Binder design against an MpsC domain from Atribacterota

The binder, a nanobody, covers a helical surface where exposed nonpolar side chains lie among polar and charged ones. That surface belongs to the Na+-translocating membrane potential-generating system MpsC domain-containing protein from Atribacterota, and the sequence used may be just one domain of it. All structures and binding effects described here are predicted by computer, and none has been measured at the bench.

Target sequence: MKKKSELESQISSTLIQFEKEYMGRGPVDIKTYLFDDIVFIRLKGVLTKAETQLASGGSKDNRDLIKRVRIELLEKGRPLLEAIIENILNRKVVSLHTDISTRTGERLIIFTLNEPLNDLV

Starting nanobody: EVQLVESGGGLVQPGGSLRLSCAASGYTSGIDLTGWYRQAPGKGREFVAAILRNGKIVYADSVKGRFTISRDNSKNTVYLQMNSLRAEDTAVYYCAASNLGEPAKTYWGQGTQVTVSS

Backbone model:
């Protein structure tokens, strides 16, 4: 039986690698929380300097463009990411929810699972 | 470390088929998944297909139903059978093997060119 903290670290390491490969850069900071049937991942510093500047001084259209590009990149790798999460946790992913704050440069990624993680210590 | 060598790329007409091979050598016991990625000129690298240690197989939506990944453990080789090829499948195809530990580590092959044109 794996410890909760070991699984959280493993997921964080995987997400850093995924972000580097699919988004062009890793986050400045990442934290993973496992509770109930939830995998909650908070990534900070996911926007490039160019994206941050575009978002802070730009129109709603610019912020929407940034979000749209990031969604498309995630969708291309989503089946792999879900399979990795399922492998690490021995659960099925039911849903994925994500968004980026263009104001703070923070991304949230939330997976819901088919069964709670009640057996973690 | 792990070394990966891809083969089987080439020029093919639309609707045609190719089979890619990825032979692994070195210390492979820590590898949790092996898969294929592709990169077209001027574009980012794109996930294609993967097979996990436990035999689970995953495909990108764009290739599902046309590509088949398989593994021969006796030869430490992973295959990608590509059928019904389209022009948009043109890319350099990379084999990759990943340790999902802490930290995660991915080993990459050199790539093999697949070109789909009439």
């Amino acid at each position: 039986m794996k410890k909760k903290s070991e699984l959280e670290s493993q997921i964080s390491s995987t997400l850093i690698q995924f972000e580097k490969e699919y988004m062009g850069r890793g986050p400045v900071d990442i934290k993973t929380y496992l509770f109930d049937d939830i995998v909650f991942i908070r990534l900070k510093g996911v926007l490039t300097k160019a994206e941050t500047q575009l978002a802070s001084g730009g129109s709603k259209d610019n912020r929407d463009l940034i979000k749209r590009v990031r969604i498309e990149l995630l969708e291309k790798g989503r089946p792999l990411l879900e399979a990795i999460i399922e492998n690490i946790l021995n659960r099925k992913v039911v849903s994925l929810h994500t968004d980026i704050s263009t104001r703070t440069g923070e991304r949230l990624i939330i997976f819901t699972l088919n069964e709670p993680l009640n057996d973690l210590v | 470390e792990v070394q990966l060598v891809e083969s089987g790329g080439g020029l093919v007409q639309p609707g045609g088929s190719l089979r890619l091979s990825c032979a692994a050598s070195g210390y492979t016991s820590g590898i949790d998944l092996t898969g294929w990625y592709r990169q077209a000129p001027g574009k980012g690298r794109e996930f294609v297909a993967a097979i996990l240690r436990n035999g689970k197989i995953v495909y990108a939506d764009s290739v599902k139903g046309r590509f088949t990944i398989s593994r021969d453990n006796s030869k430490n080789t992973v295959y990608l059978q590509m059928n019904s090829l389209r022009a948009e499948d043109t890319a350099v195809y990379y084999c990759a093997a990943s340790n999902l530990g802490e930290p995660a580590k991915t080993y990459w092959g050199q790539g093999t060119q697949v070109t789909v044109s009439s």

Numbering runs sequentially along each chain, not by an antibody scheme. At the start, the binder's framework residues Tyr37 and Phe47 rest on target Tyr22 and Leu80, and its CDR1 residue Leu33 on target Ile84. CDR2 lies along the target from Pro79 to Asn87, while CDR3 reaches Ser9, Gln10, Ser13 and Ile84. Each step makes changes to the working design, meaning the best binder so far, and is compared with it.

Step 1. With L33N in CDR1 and P103I in CDR3, predicted affinity falls sharply. Leu33 had covered target Ile84, and Pro103 had only grazed target Ser13. The variant cannot be placed reliably, so its contacts are unknown. A polar amide may suit Ile84 poorly, and losing proline may loosen the loop. Neither change is kept.

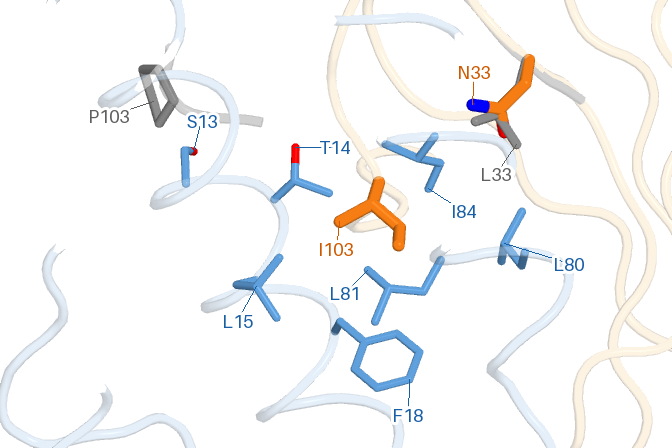
P103I and L33N, laid onto the earlier pose near target Ser13, Leu80 and Ile84, with old side chains gray, new ones orange and target residues blue. In every panel, a dashed line is a polar contact in that particular model; some don't hold up in repeat predictions, and the text doesn't count them.

Step 2. N54H in CDR2 and L100I in CDR3 are together expected to hurt badly. Asn54 was at the fringe of target Asn87, whereas Leu100 lay against target Ile84 and hydrogen-bonded to Gln10 through its backbone. No dependable binding geometry emerges. Isoleucine branches closer to the backbone than leucine and may fit less well, though His54 could also be responsible. Both are dropped.

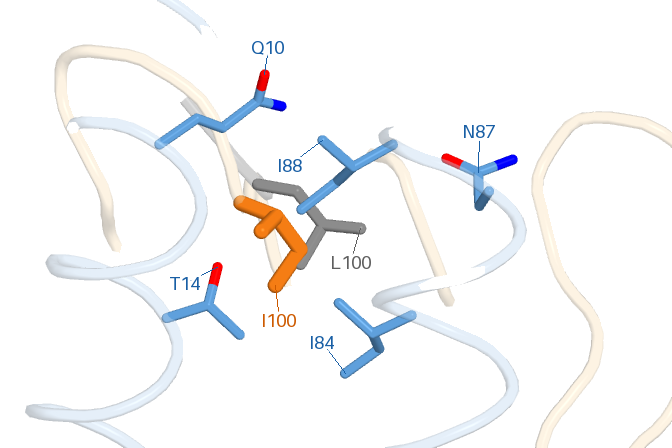
L100I, laid onto the earlier pose, with target Gln10, Ile84 and Asn87.

Step 3. S98Q and E102L, both in CDR3, give a design that is superior by the score. Glu102 touched target Ser9, and Leu102 lies against both Ser9 and Gln10. Gln98 just reaches target Ile84, where serine had no lasting contact, while the binder's Tyr37 leaves target Tyr22. Leucine plausibly covers this uncharged stretch of helix without the cost of stripping water from a carboxylate. Both changes enter the working design.

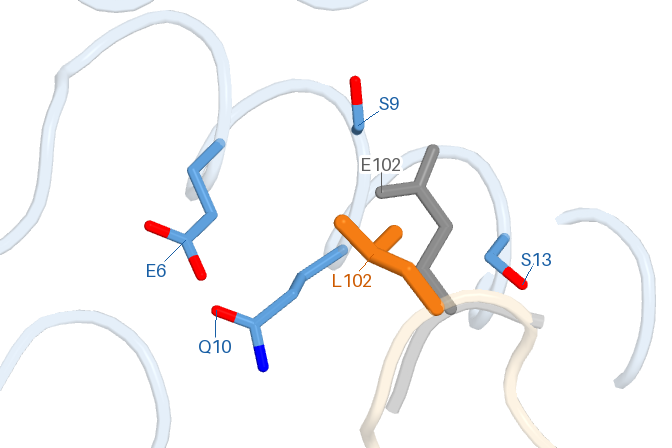
E102L beside target Glu6, Ser9, Gln10 and Ser13.

Step 4. After L100H and P103Y in CDR3, predicted affinity is much lower. His100 touches target Thr14 and Ile84 but lacks leucine's backbone hydrogen bond to Gln10, and Tyr103 gives up proline's light touch on Ser13. The binder also loses its contacts with Ser9 through Leu102, Ser13 through Ala104 and Leu80 through Tyr37, while Lys56 gains Ala83. The pattern suggests that CDR3 has slipped. The pair is discarded.

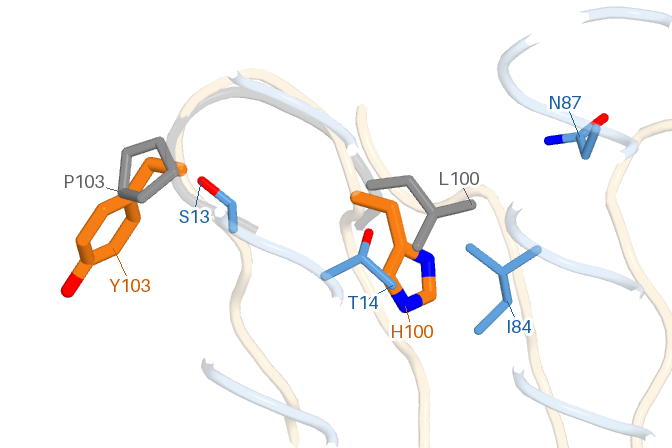
L100H and P103Y with target Ser13, Thr14, Ile84 and Asn87.

Step 5. Q98W and L102T in CDR3 leave predicted affinity essentially unchanged. Trp98 spreads over target Gln17, Phe18, Leu80 and Ile84, well beyond glutamine's reach, and Thr102 retains Ser9 and Gln10. The binder also gains contacts with Pro79 and Gln17 and a hydrogen bond to Glu21. Why the broader interface brings no benefit is unclear, though the changes may offset each other. The working design stays as it is.

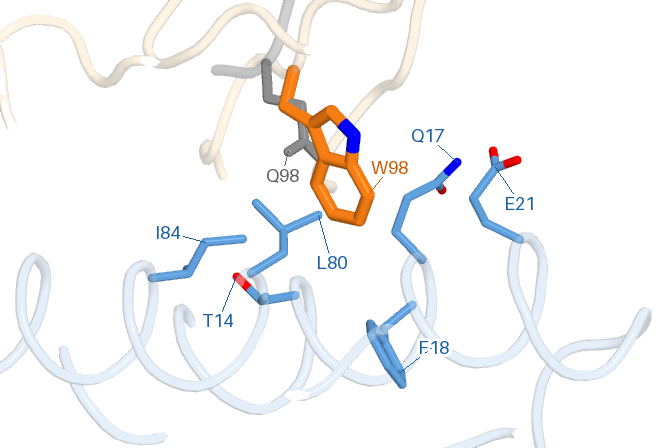
Q98W among target Gln17, Phe18, Leu80 and Ile84.

Step 6. L52I in CDR2 with G101P in CDR3 is far inferior by the score. Leu52 had rested on target Asn87, and Gly101 had skimmed Gln10 and Ser13. The new complex is too uncertain to read. Proline restricts the backbone much more than glycine and may distort CDR3, but isoleucine's different shape could matter too. Neither is retained.

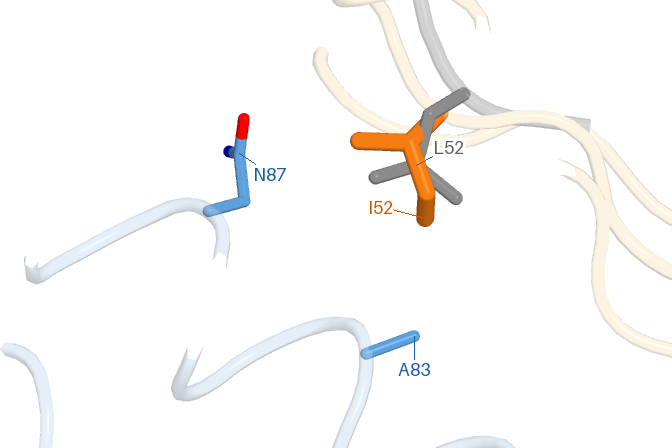
L52I next to target Ala83 and Asn87.

Step 7. When L100F and K105E are made in CDR3, predicted affinity rises. Phe100 keeps the backbone hydrogen bond to target Gln10 and extends leucine's packing from Ile84 to Gln10, Thr14, Asn87 and Ile88. Elsewhere the binder's Leu52 gains Ala83, Ala104 gains Thr14, and Trp108 hydrogen-bonds to Glu21. Position 105 has no lasting contact with either charge. A ring bridging the target's helices is the likelier explanation, although it is not tested alone. Both changes are carried forward.

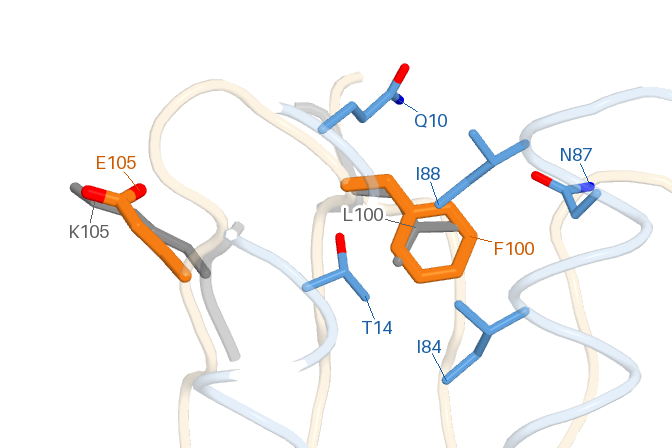
L100F and K105E, with target Gln10, Thr14, Ile84, Asn87 and Ile88.

Step 8. The CDR2 pair L52F and I57L is expected to help. Leu52 covered target Ala83 and Asn87, and Phe52 adds Ile84, joining the binder's Phe100 on that patch. Position 57 stays clear of the target, and the binder's Ala104 loses Thr14. The gain probably comes from burying more nonpolar surface under the ring, though an indirect effect of Leu57 is possible. The working design takes both.

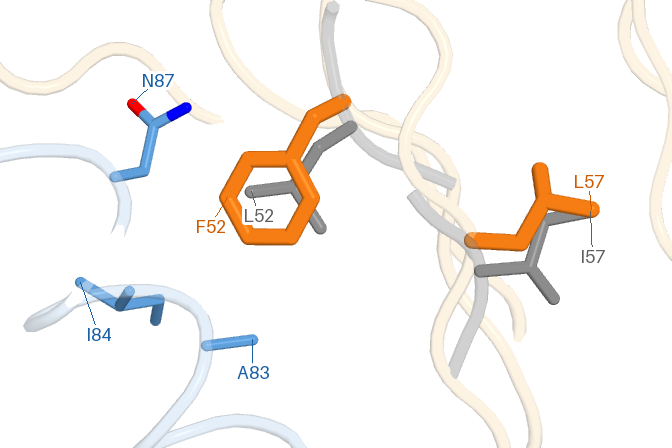
L52F and I57L, with target Ala83, Ile84 and Asn87.

Step 9. Predicted affinity falls with F52L in CDR2 and G101E in CDR3. Back as leucine, position 52 holds only target Asn87, giving up Ala83 and Ile84, and the binder's Leu33 also leaves Ile84. Glu101 skims target Ser13 much as glycine did. Uncovering Ile84 fits the decline, although the added charge may contribute. Phe52 and Gly101 stay.

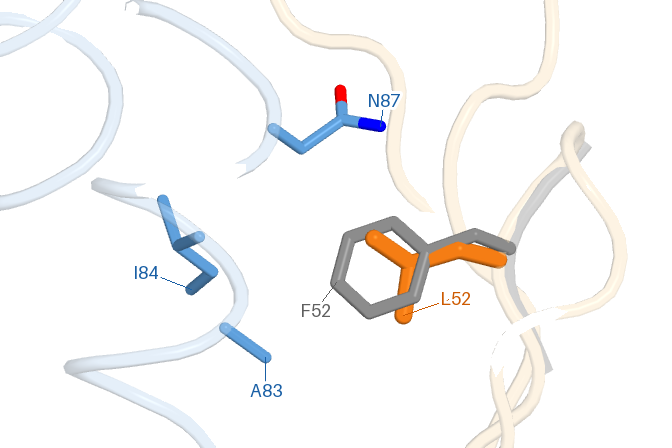
F52L beside target Ala83, Ile84 and Asn87.

Step 10. N99R and L102S in CDR3 are expected to hurt. Position 99 has no stable contact before or after. Ser102 reaches target Ser9 but, unlike leucine, not Gln10. The binder loses backbone hydrogen bonds from Phe100 to Gln10 and from Ala104 to Gln17, while Gly101 forms one with Ser13. Serine may be too small to hold the loop in place. The changes are set aside.

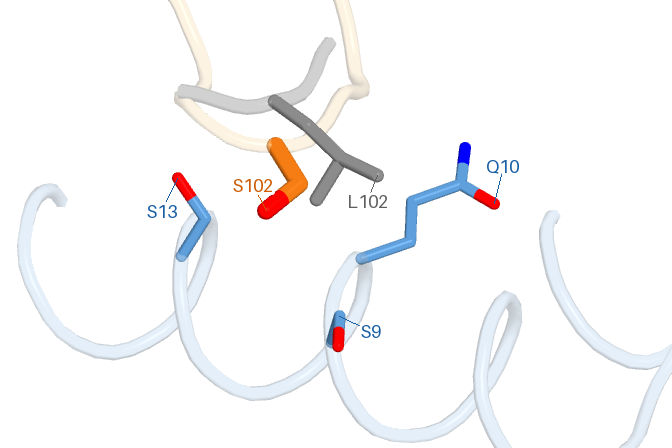
L102S with target Ser9, Gln10 and Ser13.

Step 11. For Y59V in CDR2 with L102Y in CDR3, predicted affinity is far lower. Val59 grazes target Pro79 as tyrosine did, and Tyr102 lies on Ser9 and Gln10 as leucine did. These contacts do not account for so large a drop. The working design keeps Tyr59 and Leu102.

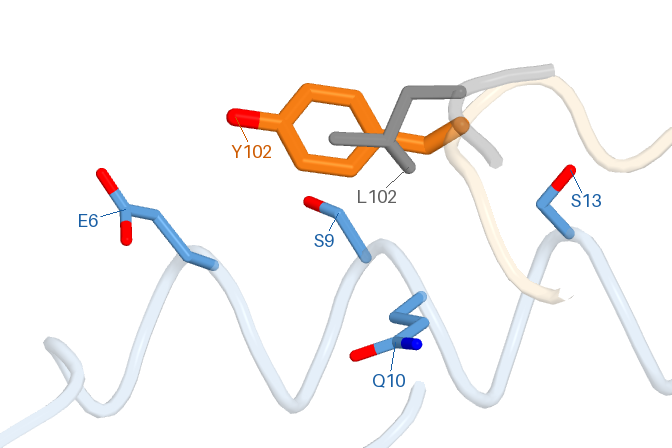
L102Y near target Glu6, Ser9, Gln10 and Ser13.

Step 12. Y59V, now paired with L102S, is inferior by the score. Val59 loses the faint contact with target Pro79, and Ser102 trades leucine's packing on Ser9 and Gln10 for a hydrogen bond to Ser9. The binder's Phe47 also loses its backbone hydrogen bond to target Tyr22. Since step 11 shares Val59 and fares worse, serine appears better tolerated at 102 than tyrosine in that setting. Neither change is adopted.

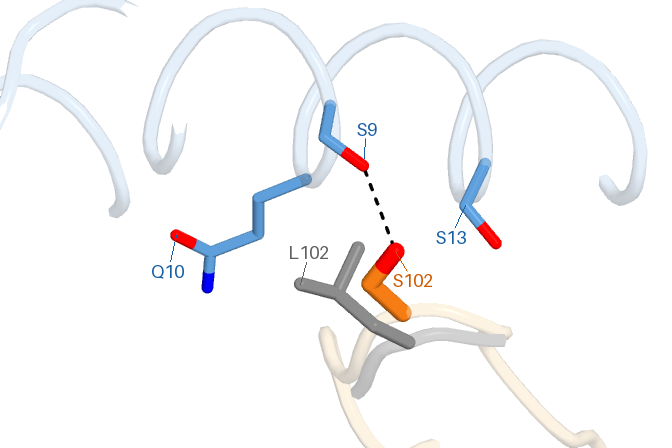
L102S alongside target Ser9, Gln10 and Ser13.

Step 13. F52Y in CDR2 and L102H in CDR3 make predicted affinity fall steeply. Phe52 had covered target Ala83, Ile84 and Asn87, and Leu102 had covered Ser9 and Gln10. The variant has no trustworthy placement. Both changes add polarity to packed positions, and a buried hydroxyl or imidazole is costly without a partner, so either could be the cause. Both are rejected.

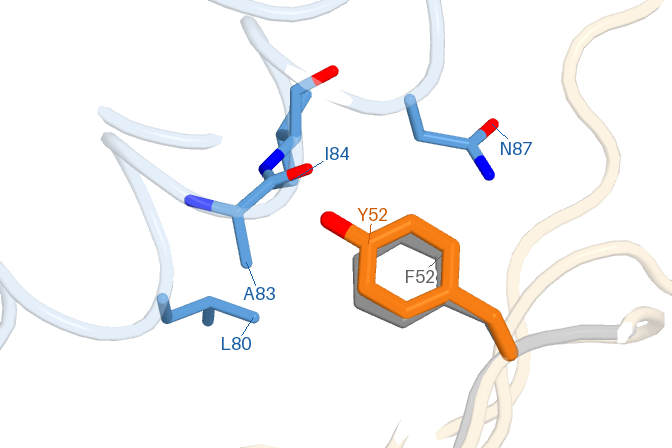
F52Y, laid onto the earlier pose, with target Leu80, Ala83, Ile84 and Asn87.

Step 14. Making F52V in CDR2 and F100G in CDR3 is expected to hurt severely. Val52 retains only target Asn87. Gly100 keeps the backbone hydrogen bond to target Gln10 but loses the ring's packing on Thr14, Ile84, Asn87 and Ile88. The binder's contacts through Tyr37 to Leu80 and Val58 to Ala83 also go, as does the Phe47 hydrogen bond to Tyr22. The Gln10 bond apparently cannot make up for the lost nonpolar bulk. Both phenylalanines stay.

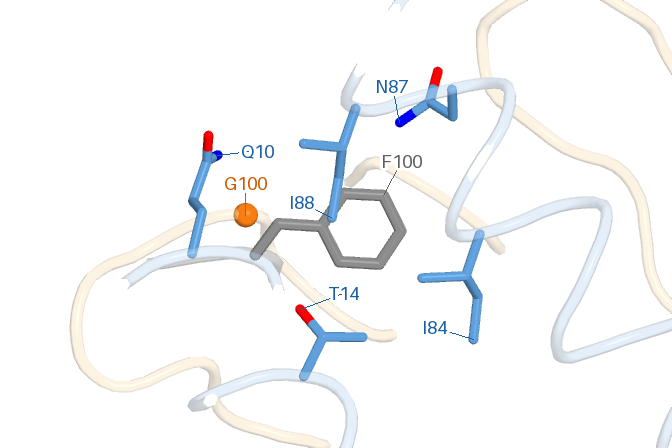
F100G with target Gln10, Thr14, Ile84, Asn87 and Ile88.

Step 15. With F52P in CDR2 and F100W in CDR3, predicted affinity is lower. Trp100 preserves phenylalanine's contacts and adds packing on target Gln10, but Pro52 reaches only Asn87. The binder's Leu33 leaves Ile84 and its Lys56 loses the salt bridge to Glu86, while Ala104 regains Thr14. The contacts point more to proline than to tryptophan, without separating them. The working design is unchanged.

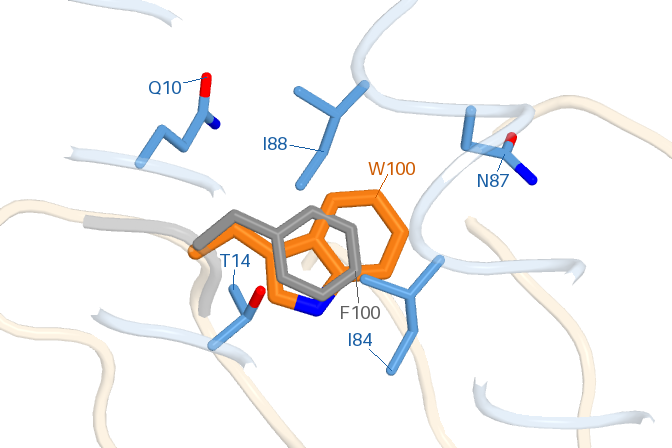
F100W against target Gln10, Thr14, Ile84, Asn87 and Ile88.

Step 16. K56Y and V58M in CDR2 yield a variant that is much inferior by the score. Lys56 had formed a salt bridge with target Glu86, and Val58 had rested on Pro79 and Ala83. The binder now docks differently, with Tyr56 on target Arg68 and Met58 on Asp64, Leu65 and Arg68. Losing the charge pair while lengthening its small neighbor may undermine the original fit. Neither change survives.

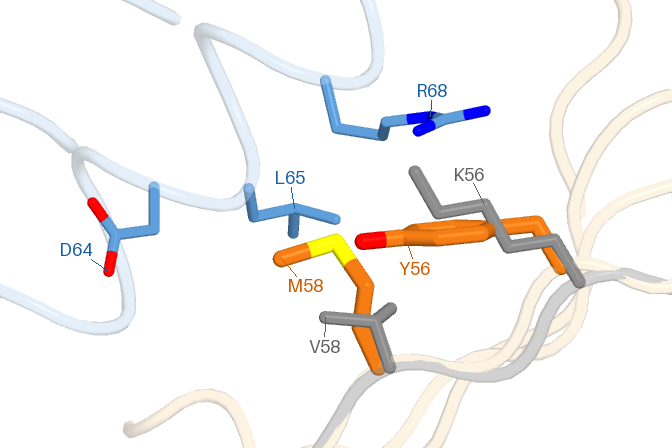
V58M and K56Y, with the old binder laid onto the new pose, near target Asp64, Leu65 and Arg68.

Step 17. F52E in CDR2 and T106H in CDR3 bring a large fall in predicted affinity. Phe52 had lain on target Ala83, Ile84 and Asn87, and Thr106 had hydrogen-bonded to target Gln17. No convincing complex is modelled. A carboxylate is probably a poor match for a largely nonpolar patch near the target's Glu86, and histidine may not reproduce threonine's bond. Both are discarded.

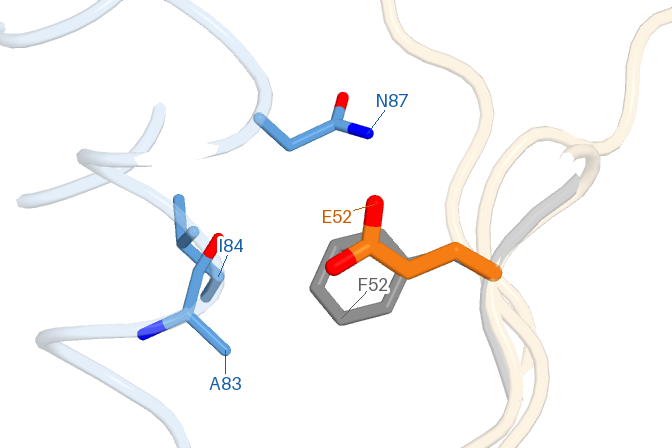
F52E, laid onto the earlier pose, with target Ala83, Ile84 and Asn87.

Step 18. The CDR3 changes L102K and A104P are expected to hurt. Lys102 only brushes target Ser9 and leaves Gln10. Pro104 still touches Ser13 but loses alanine's backbone hydrogen bonds to Ser13 and Gln17, plausibly in part because proline has no amide hydrogen to donate. The binder's Phe100 also loses Ile88 and its bond to Gln10, and Phe47 its bond to Tyr22. Leu102 and Ala104 remain.

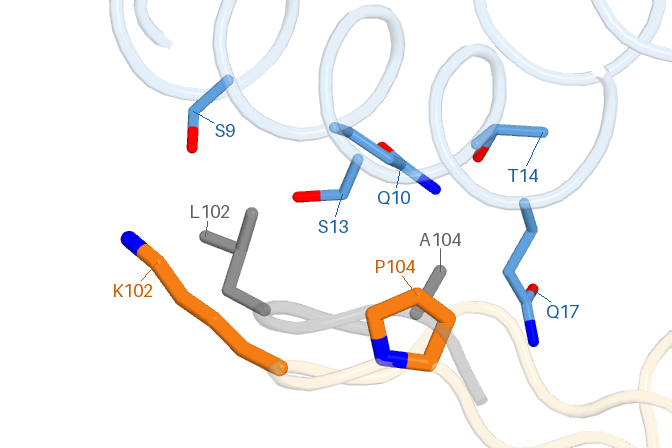
A104P and L102K along target Ser9, Gln10, Ser13 and Gln17.

Step 19. V58A in CDR2 with F100Y in CDR3 is inferior by the score. Ala58 leaves target Pro79 and only grazes Ala83. Tyr100 touches Gln10 and Ile88 and hydrogen-bonds to Asn87, but loses Thr14, Ile84 and the backbone bond to Gln10. The binder gains other hydrogen bonds to Asn87 and Ser13 and a contact with Pro79, yet loses Leu33 on Ile84, Phe47 packing on Tyr22 and the Glu86 salt bridge. The hydroxyl may draw the ring away from its nonpolar seat. Neither change is kept.

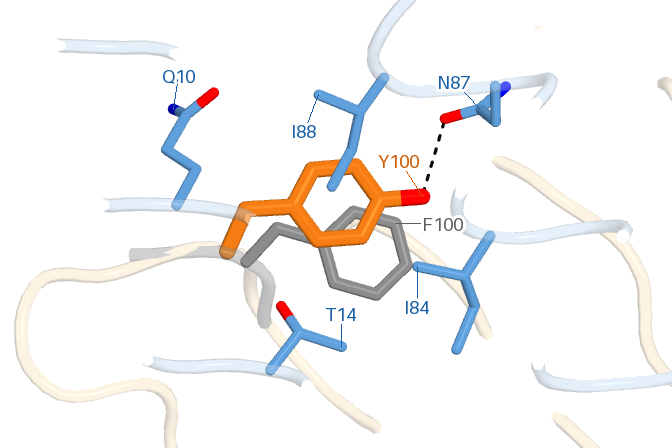
F100Y among target Gln10, Thr14, Ile84, Asn87 and Ile88.

The best design overall is the one from step 8, carrying L52F, I57L, S98Q, L100F, E102L and K105E. Its predicted affinity is far higher than that of the starting nanobody, and its modelled interface is of moderate confidence.

Final nanobody: EVQLVESGGGLVQPGGSLRLSCAASGYTSGIDLTGWYRQAPGKGREFVAAIFRNGKLVYADSVKGRFTISRDNSKNTVYLQMNSLRAEDTAVYYCAAQNFGLPAETYWGQGTQVTVSS

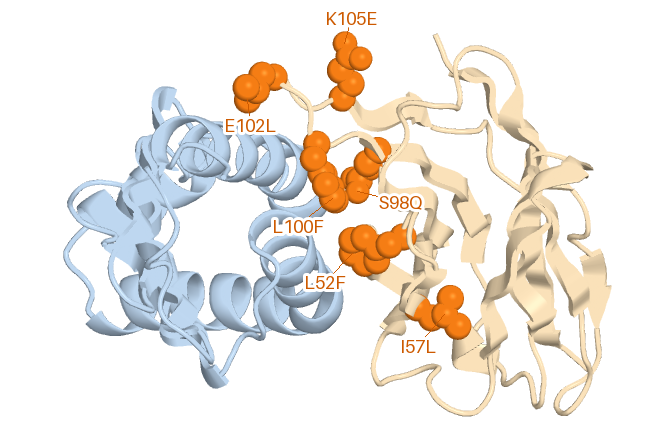
The whole final complex, with the target pale blue, the binder pale orange and side chains that differ from the start as orange spheres.

Because the changes came in pairs, what this target wants from a binder has to be inferred. The predictions favor nonpolar cover around target Ile84: phenylalanine at binder position 100 reaching Thr14 and Ile88, phenylalanine at 52 spanning Ala83 to Asn87, and leucine at 33 on Leu80 and Ile84. They also favor a medium-sized, uncharged side chain at 102 against Ser9 and Gln10, with leucine best supported and threonine possibly tolerated.

Around that core, the predictions favor keeping the binder's Lys56 paired with Glu86, Val58 on Pro79 and Ala83, and Thr106 bonded to Gln17. CDR3 should keep its backbone hydrogen bonds, from position 100 to Gln10 and from Ala104 to Ser13 and Gln17. In the framework, Tyr37 and Phe47 cover the target's Leu80 and Tyr22 patch, and Arg45 and Trp108 meet Glu21, though none of these was varied.

The predictions argue against smaller or more polar residues at binder positions 52 and 100, even tyrosine, against charged, aromatic or very small ones at 102, and against new prolines in the contacting loops. A wider contact area alone, as with Trp98, is not enough to raise predicted affinity.